# Fitting a nanobody to an Rpb7-like protein from Palpitomonas bilix

The binder covers a surface built mostly from strands and loops, with a helix along one edge. Hydrophobic side chains fill the middle, and several acidic ones lie around them. This surface belongs to the RNA polymerase Rpb7-like N-terminal domain-containing protein of Palpitomonas bilix. All structures and binding outcomes here are computed, not measured.

Target sequence: MFFVVKIRRSFVVPPKELHESLDQFIEEKLRSEVEGTCSARYGYILAMVEFEKNGPGKYQQGTGNIEYSITYEALVFRPFKGEVVDCVVENVTPMGFHGSVGPLRLFVNMEAADFDFNPTLKTYSSIDGVEIKKGSEVRVRLFGLNFSKDGYSAVASMTDDFLGVMTSG

Starting nanobody (VHH): EVQLVESGGGVVQPGGSLRLSCVASRITFRLNIMAWYRQTPGNQRDWLATIIGSRYQMYADSVKGRFTVSRDNAKNTVYLQMNSLRPEDTALYYCRDLKEGYWGQGTLVTVSS

Predicted starting complex, target first:
């Protein structure tokens, strides 16, 4: 779920920035462009760790700009199928519950679970007295992922061993 | 209209501790990626720590083991516990809503004898 990845891209520098502070300019501009963004491939970029230029750059005729090929290292939050995550329950419905791990939204289907739904209290309860409600913390496994303009969403399960409501105090 | 307000900065001796707070107004706090940065004069803001959800924290190598980020959803607050402070930790400290891009005003931490 958390990775350090290397990302390559081009970066165009105007002539006025071609001076002794060039690397500082690139670092500041690059960080501002990438941190907090989310893509299907990389997930959420949490922090840019470092960067390097991949050679001397290419002069662009007509503009005088220099195009650099750069590689930067980034810390990313990128969910995958099969991962076990701890979510907070946001909403409970007759079909199951919606949870979140920060920006990651997920759904757990409860139709086949050994839990009874209480529509008045908006809770799931097991015969063993385990309760799931808004604010509950639940350990789940991701088995489906989707990426959209709103970021990552998932479907998850709590049926495997060591999954379910986190009650250890 | 959305505000992030840092507090808890001050003067502390080397080896000391401080706990910074970041209170968020009018944001759905639990759904955001929240981060701490610091800045010295003439330099860019440096990333220190990020908290995702209730249980996922990531740290820069320079502060790993000394700083701890946490949150209290009931108070809509993110904390930075800073231990074993060093003179090089002297900076203006910012919290940030990384998903929406909002910054706080900063709180000054001075580590000197």
């Amino acid at each position: 779920m958390f990775f350090v990845v290397k990302i390559r891209r081009s970066f165009v520098v105007p002539p006025k920035e071609l001076h002794e502070s060039l690397d500082q300019f690139i670092e500041e501009k690059l960080r501002s462009e990438v941190e907090g963004t989310c893509s299907a491939r990389y997930g959420y970029i949490l922090a840019m760790v470092e960067f390097e230029k991949n050679g001397p750059g290419k002069y662009q005729q007509g503009t005088g700009n220099i195009e650099y090929s750069i590689t930067y290292e980034a810390l990313v939050f990128r969910p995958f199928k099969g991962e076990v995550v701890d979510c907070v329950v946001e909403n409970v419905t007759p079909m199951g519950f919606h949870g979140s791990v920060g920006p990651l939204r997920l759904f757990v289907n409860m139709e086949a679970a050994d839990f009874d739904f209480n529509p008045t209290l908006k809770t799931y309860s097991s015969i063993d007295g385990v309760e799931i409600k808004k604010g509950s913390e639940v350990r789940v496994r991701l088995f489906g992922l989707n990426f959209s303009k709103d970021g990552y969403s998932a479907v998850a399960s709590m049926t495997d061993d060591f999954l379910g409501v986190m009650t250890s105090g | 209209e959305v505000q992030l307000v840092e507090s808890g900065g001050g003067v502390v001796q080397p080896g000391g501790s401080l706990r910074l707070s970041c209170v968020a107004s009018r944001i759905t706090f639990r759904l955001n990626i929240m981060a701490w940065y610091r800045q010295t004069p003439g330099n860019q803001r440096d990333w220190l720590a990020t908290i995702i959800g209730s249980r996922y924290q990531m740290y820069a190598d320079s502060v790993k083991g000394r700083f701890t980020v946490s949150r209290d959803n009931a108070k809509n607050t993110v904390y930075l516990q800073m231990n074993s402070l060093r003179p090089e930790d002297t900076a203006l400290y910012y919290c940030r809503d990384l998903k929406e891009g909002y910054w706080g005003q900063g709180t000054l931490v001075t580590v000197s004898s």

Numbering is sequential along each chain, with no antibody scheme applied. Changed residues are always the binder's, and their contact partners are the target's. Each design is made from, and compared with, the best so far, called the parent.

## Design 1

The short version for Leu98 to Val: likely better binding. In CDR3, leucine rests against target Gly36 and Leu46, while the shorter valine meets Glu35 instead. This exchange of contacts does not explain the gain. Val98 is carried forward.

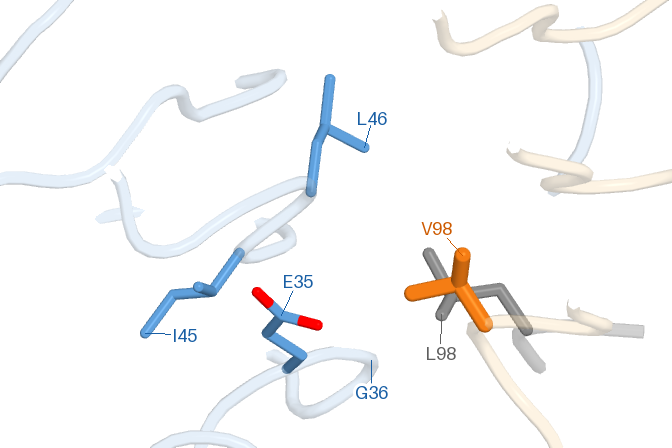
Leu98 to Val near Glu35, Gly36 and Leu46, with the old side chain gray, the new one orange and target residues blue. Each close-up shows one of several predicted models, with close polar atoms joined by dashes; only those that persist from model to model count as bonds in the text.

## Design 2

For Arg55 to Gly, the predicted call is greatly reduced binding. This CDR2 arginine lies against target Asp86 and Met166 and forms a salt bridge with Glu137. The variant cannot be placed reliably, perhaps because glycine offers the acidic patch no side chain and loosens the loop. The parent stays.

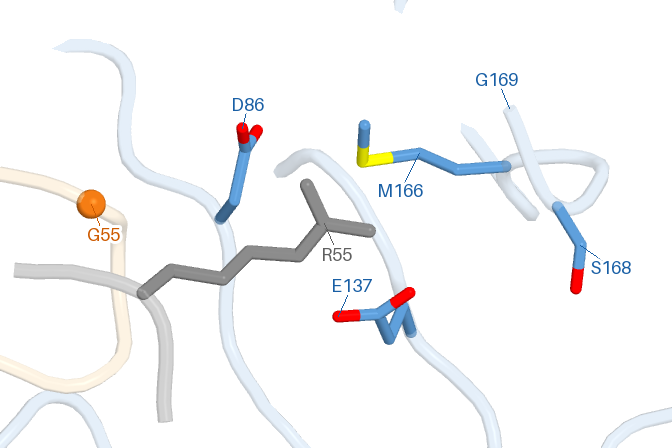
Arg55 to Gly beside target Asp86, Glu137 and Met166.

## Design 3

With Arg55 changed to Lys, the binder appears to roughly match the parent in the model. Lysine gives up Glu137 and Met166 but forms a salt bridge with Asp86, and the backbone of binder Gly42 gains a hydrogen bond to target Gln24. One acidic partner seems able to replace the other. The change is not kept.

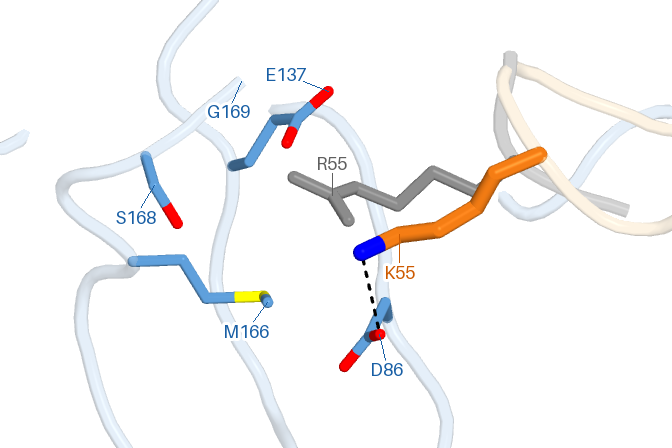
Arg55 to Lys beside target Asp86, Glu137 and Met166.

## Design 4

Asn32 to Gly, Ile52 to Leu, Gly53 to Gln and Arg55 to Asn together give a large predicted loss in affinity. In the parent, CDR1's Asn32 meets target Gly102 and Pro103, Ile52 covers Phe2, Leu46 and Phe77, and Gly53 grazes Gly102. No dependable complex emerges, and the loss cannot be assigned to one change. None is kept.

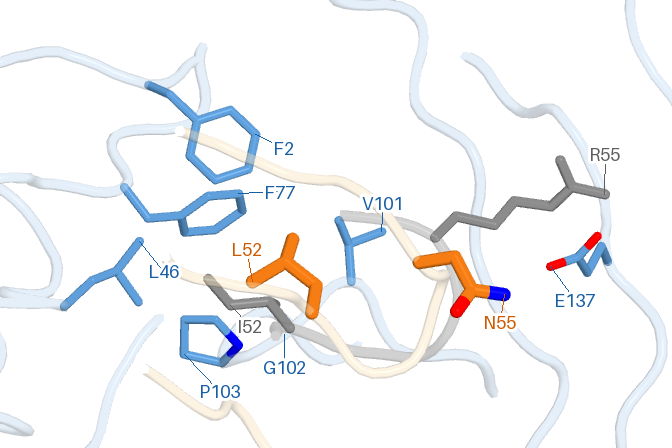
Ile52 to Leu and Arg55 to Asn, with target Phe2, Leu46, Phe77 and Glu137.

## Design 5

Once Asn32 to Ser, Gly53 to Pro, Arg55 to Gly and Met58 to Val are introduced, the binder is predicted to be much weaker. Its position on the target is uncertain. Gly55 already does badly alone, so the effects of stiffening CDR2 with proline, or shortening the methionine that reaches target Phe2 and Leu75, remain unknown. The parent stays.

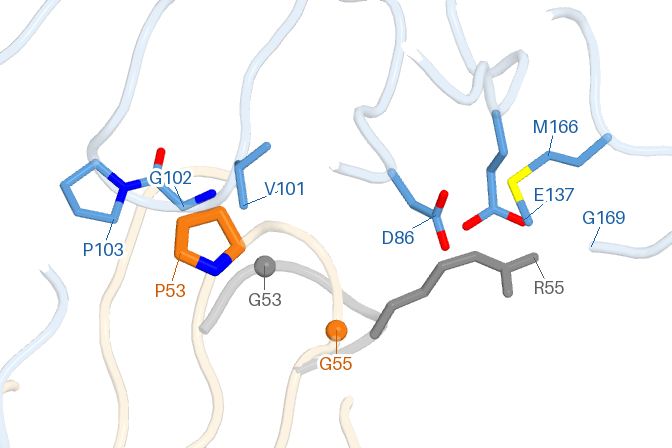
Arg55 to Gly and Gly53 to Pro, laid onto the parent's pose near target Asp86, Gly102 and Glu137.

## Design 6

The variant with Asn32 to Phe, Ile33 to Leu, Arg55 to Thr and Tyr56 to Phe is expected to bind far less strongly. In the parent, Ile33 contacts target Tyr44, Leu46 and Pro103, while Tyr56 contacts Met1, Phe2 and Val101 and hydrogen-bonds to the Asp86 backbone. Phenylalanine lacks tyrosine's hydroxyl, but with four changes and no trustworthy structure, the cause is unresolved. The set is dropped.

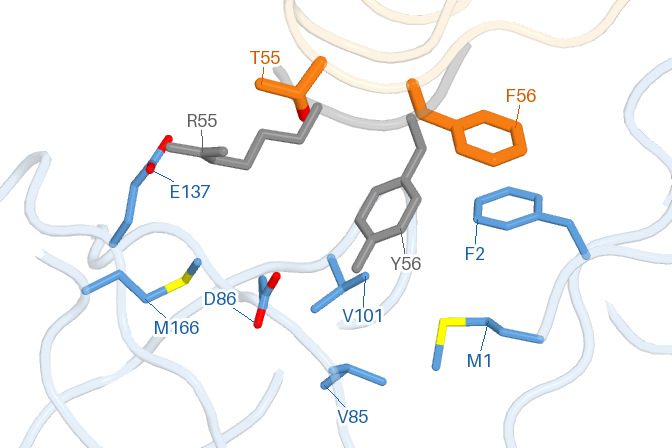
Tyr56 to Phe and Arg55 to Thr near target Phe2, Asp86, Val101 and Glu137.

## Design 7

The short version for Leu31 to Phe, Ile52 to Leu, Ser54 to His and Arg55 to Ser: likely better binding. Leu52 keeps target Leu46 and Phe77, loses Phe2, and adds Val101, Gly102 and Pro103. His54 rests on Val88, where serine had a hydrogen bond to Glu137. Ser55 only brushes Asp86, position 31 has no steady contact before or after, and binder Ile33 loses target Tyr44.

Broader nonpolar contact may offset the lost polar bonds, though no change is isolated. The salt bridge at position 55 appears dispensable in this combination. All four changes are carried forward.

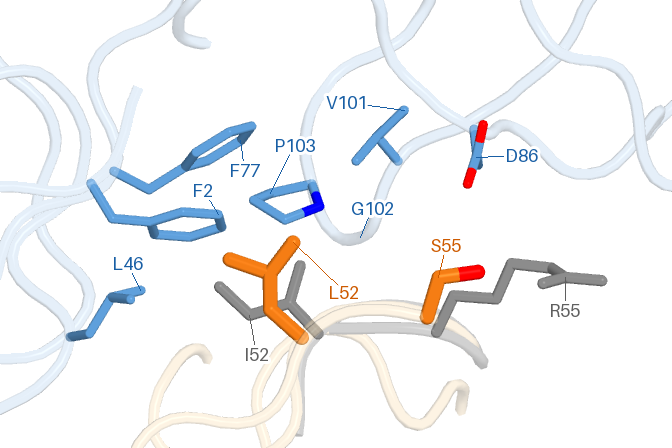
Ile52 to Leu and Arg55 to Ser among target Leu46, Phe77, Asp86 and Val101.

## Design 8

For Arg30 to Tyr, Gly53 to Thr, Met58 to Trp and Val98 to Leu, the predicted call is enhanced binding. In CDR1, Tyr30 trades a salt bridge with target Glu90 for contact with Val88, Glu90 and Lys134, and its backbone hydrogen-bonds to Ser100. Thr53 reaches Val88, Trp58 adds Leu46 to methionine's Phe2 and Leu75, and the restored Leu98 touches both Glu35 and Leu46.

Binder Thr50 and Ser55 gain hydrogen bonds to the target's Leu46 backbone and Asp86, respectively. Binder Trp47 loses Leu75, and Leu52 loses Val101 and Pro103. Larger side chains plausibly cover the hydrophobic surface more fully, but the credit belongs to the set, which becomes the parent.

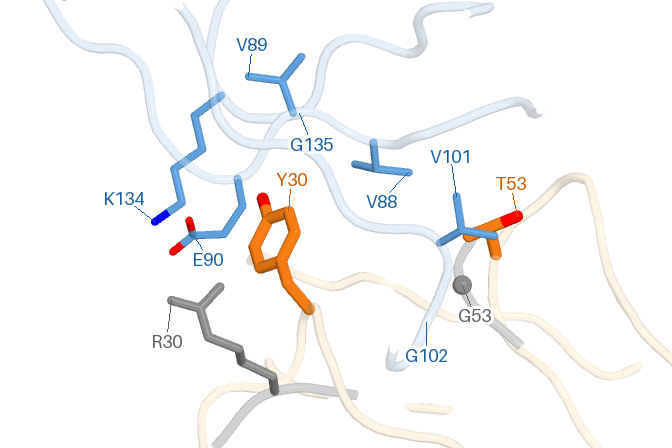
Arg30 to Tyr and Gly53 to Thr near target Val88, Glu90 and Lys134, with the old binder laid onto the new pose.

## Design 9

With Tyr30 to Trp, Ile33 to Phe, Thr50 to Phe and Tyr56 to Lys in place, the binder appears to fall far below the parent in predicted binding. No credible binding position is found. The rings may crowd the surface near target Leu46, where Thr50 has its hydrogen bond, and lysine removes Tyr56's aromatic contact. The parent stays.

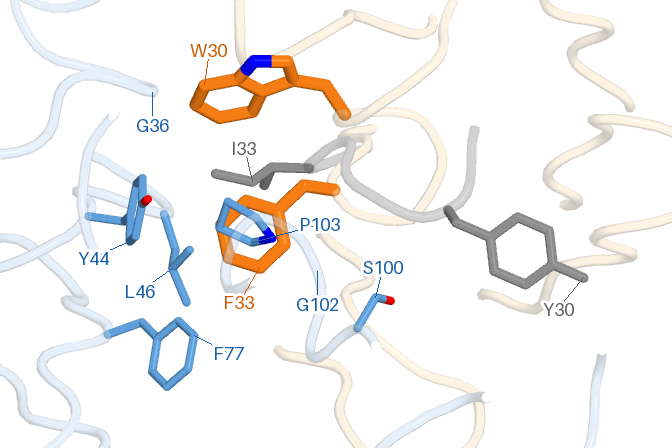
Tyr30 to Trp and Ile33 to Phe, laid onto the parent's pose near target Tyr44, Leu46 and Ser100.

## Design 10

Leu52 to Tyr gives a large computed loss in affinity. Leucine in this parent contacts target Phe2, Leu46, Phe77 and Gly102. Tyrosine leaves the first three, lying against Val101 and Gly102 and hydrogen-bonding to the Ser100 backbone. The binder shifts, costing its Tyr30 the bond to Ser100 and its Phe31 contacts with Ser100 and Arg105. The ring seems too large for this hydrophobic spot, so Leu52 stays.

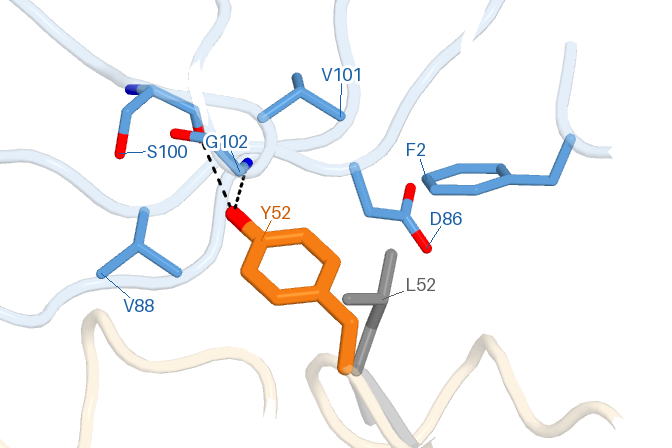
Leu52 to Tyr near target Phe2, Ser100, Val101 and Gly102, with the old binder laid onto the new pose.

## Design 11

Once Tyr30 to His, Asn32 to Thr, Ser55 to Gly and Arg96 to Lys are introduced, the modelled binder becomes much weaker. His30 only skims target Glu90, Gly55 loses Asp86, and binder Phe31 leaves Glu90, Ser100 and Arg105. Thr32 sits closer against Gly102, and Lys96 preserves the salt bridge to Glu35. The losses around positions 30 and 55 are plausible causes. Nothing is kept.

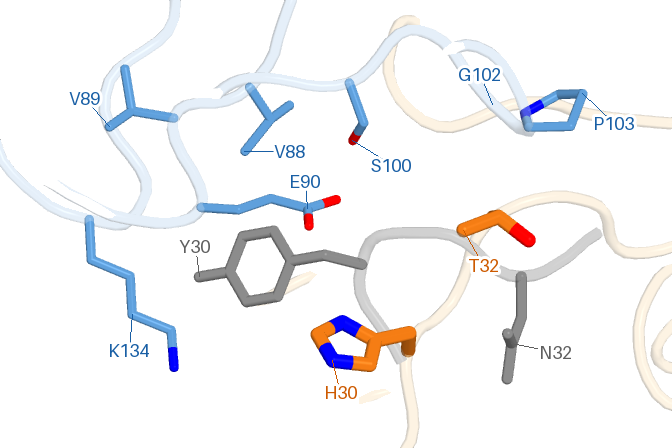
Tyr30 to His and Asn32 to Thr near target Val88, Glu90 and Gly102.

## Design 12

The variant with Tyr30 to Arg, Phe31 to Leu, Ile33 to Leu and Tyr56 to Met is predicted to bind much less strongly. It removes three aromatic rings that contact the target and reshapes the side chain facing Tyr44, Leu46 and Pro103. The complex is too uncertain to separate these effects, and the parent stays.

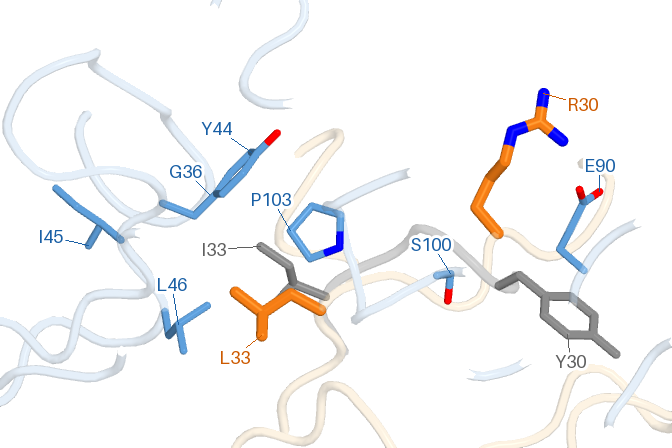
Tyr30 to Arg and Ile33 to Leu, laid onto the parent's pose near target Leu46, Glu90 and Pro103.

## Design 13

The short version for Tyr56 to Leu: likely far worse binding. Tyrosine lies against target Phe2, Asp86 and Val101 and hydrogen-bonds to the Asp86 backbone. Leucine yields no reliable structure, suggesting that hydrophobicity alone is not enough here. Tyr56 stays.

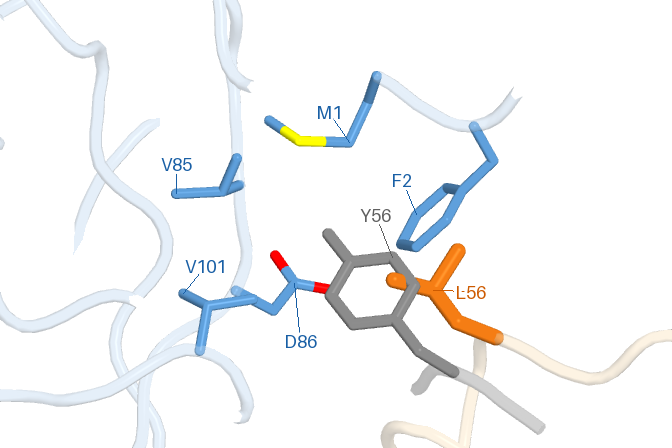
Tyr56 to Leu beside target Phe2, Asp86 and Val101.

## Design 14

For Ile33 to Thr, Thr53 to Phe, Tyr56 to Glu and Leu98 to Phe, the predicted call is sharply reduced binding. The new contacts cannot be trusted. Glutamate would remove Tyr56's ring and bring negative charge near target Asp86, though the other changes, facing Leu46 and Val88, may also contribute. The set is dropped.

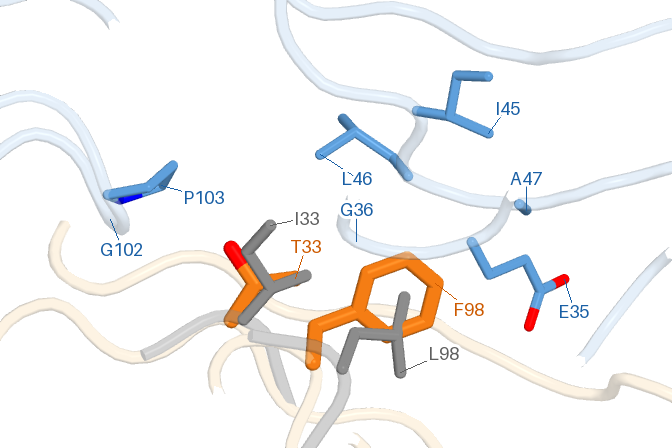
Leu98 to Phe and Ile33 to Thr, laid onto the parent's pose near target Glu35, Leu46 and Pro103.

## Design 15

With Tyr56 changed to Asn, the binder appears to badly underperform the parent in the model. Its placement is unresolved. Asparagine can donate a hydrogen bond, but probably lacks the reach and ring surface to engage both the target's Asp86 backbone and Phe2. Tyr56 stays.

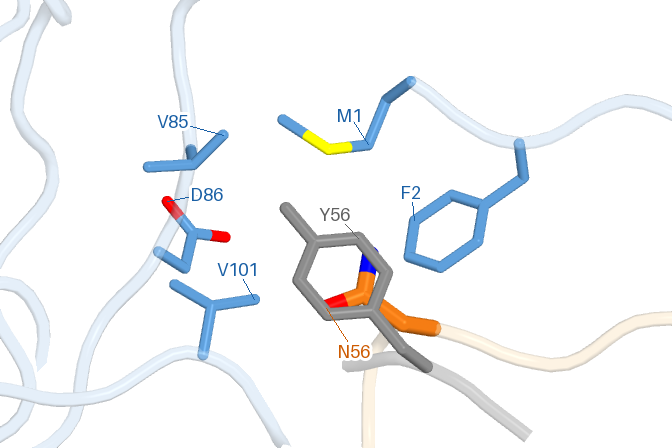
Tyr56 to Asn beside target Phe2, Asp86 and Val101.

## Design 16

Tyr30 to His, Asn32 to Gln, Ser55 to Arg and Leu98 to Tyr give a large predicted loss in affinity. Arg55 forms salt bridges with target Asp86 and Glu137 but also approaches the like-charged Arg139. Tyr98 keeps Leu46 and swaps Glu35 for Gly36.

The binder shifts and CDR1 loosens: His30 just grazes Val88, Gln32 has no steady partner, Phe31 loses Ser100 and Arg105, and Ile33 loses Pro103. The salt bridges apparently cannot compensate, and the parent stays.

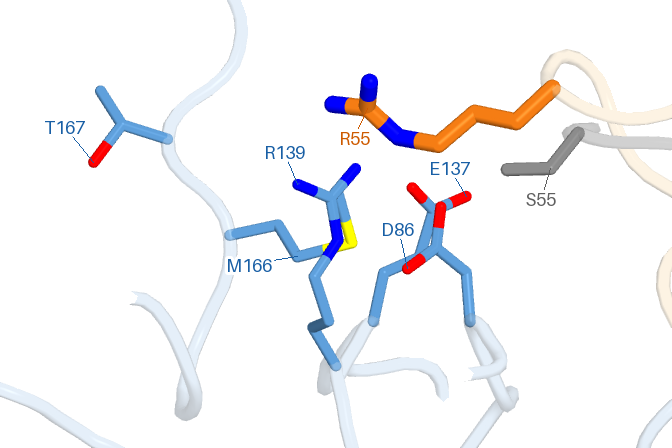
Ser55 to Arg among target Asp86, Glu137, Arg139 and Met166.

## Design 17

Once Trp58 to Tyr is introduced, the binder is predicted to be weaker. Both rings contact target Phe2, Leu46 and Leu75, though binder Thr50 loses its close fit against Leu46 and Leu52 gains Pro103. The contacts explain little, but tryptophan's broader, less polar surface may suit this patch better. Trp58 stays.

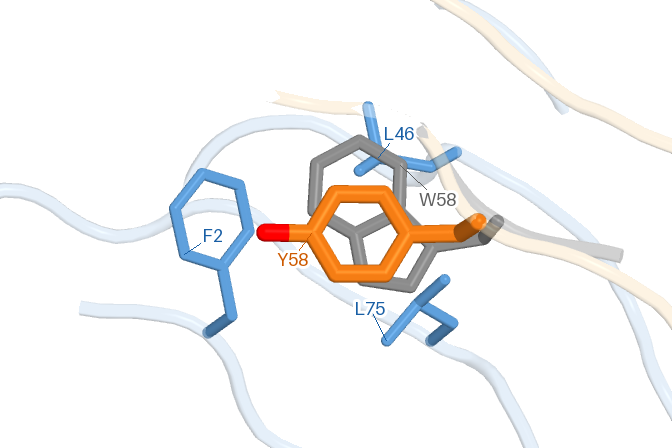
Trp58 to Tyr against target Phe2, Leu46 and Leu75.

## What this target wants from a binder

Design 8 is the best overall, with a confidently modelled interface and far better predicted binding than the start. It differs from the start by Tyr30, Phe31, Leu52, Thr53, His54, Ser55 and Trp58.

Final sequence: EVQLVESGGGVVQPGGSLRLSCVASRITFYFNIMAWYRQTPGNQRDWLATILTHSYQWYADSVKGRFTVSRDNAKNTVYLQMNSLRPEDTALYYCRDLKEGYWGQGTLVTVSS

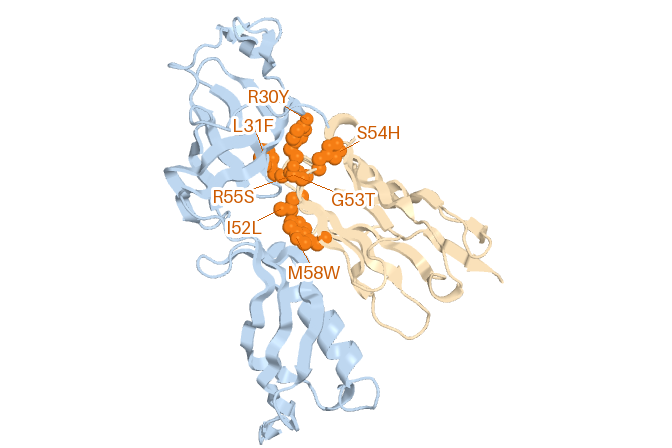
The final complex, with the target pale blue, the binder pale orange and side chains that differ from the start as orange spheres.

The predictions favor close nonpolar coverage of target Phe2, Leu46, Leu75 and Phe77, with an aliphatic side chain at binder position 52 and a broad ring at 58. They favor keeping Tyr56, which combines ring contact with a hydrogen bond to the Asp86 backbone. Every design replacing it does far worse, including two single changes.

In CDR1, the favored design spreads aromatic Tyr30 and Phe31 around target Glu90 and Ser100, with Ile33 against Tyr44, Leu46 and Pro103, although these positions are only varied in groups. Polar binder residues meet the acidic rim: Ser55 at Asp86, His54 at Glu137, Gln44 at Glu27, and Tyr37 and Arg96 at Glu35. Position 55 need not be charged, and position 98 accommodates valine or leucine, depending on context.

The predictions argue against glycine at 55, tyrosine at 52, shrinking Trp58 to tyrosine, and gaining polar bonds at the cost of the surrounding fit.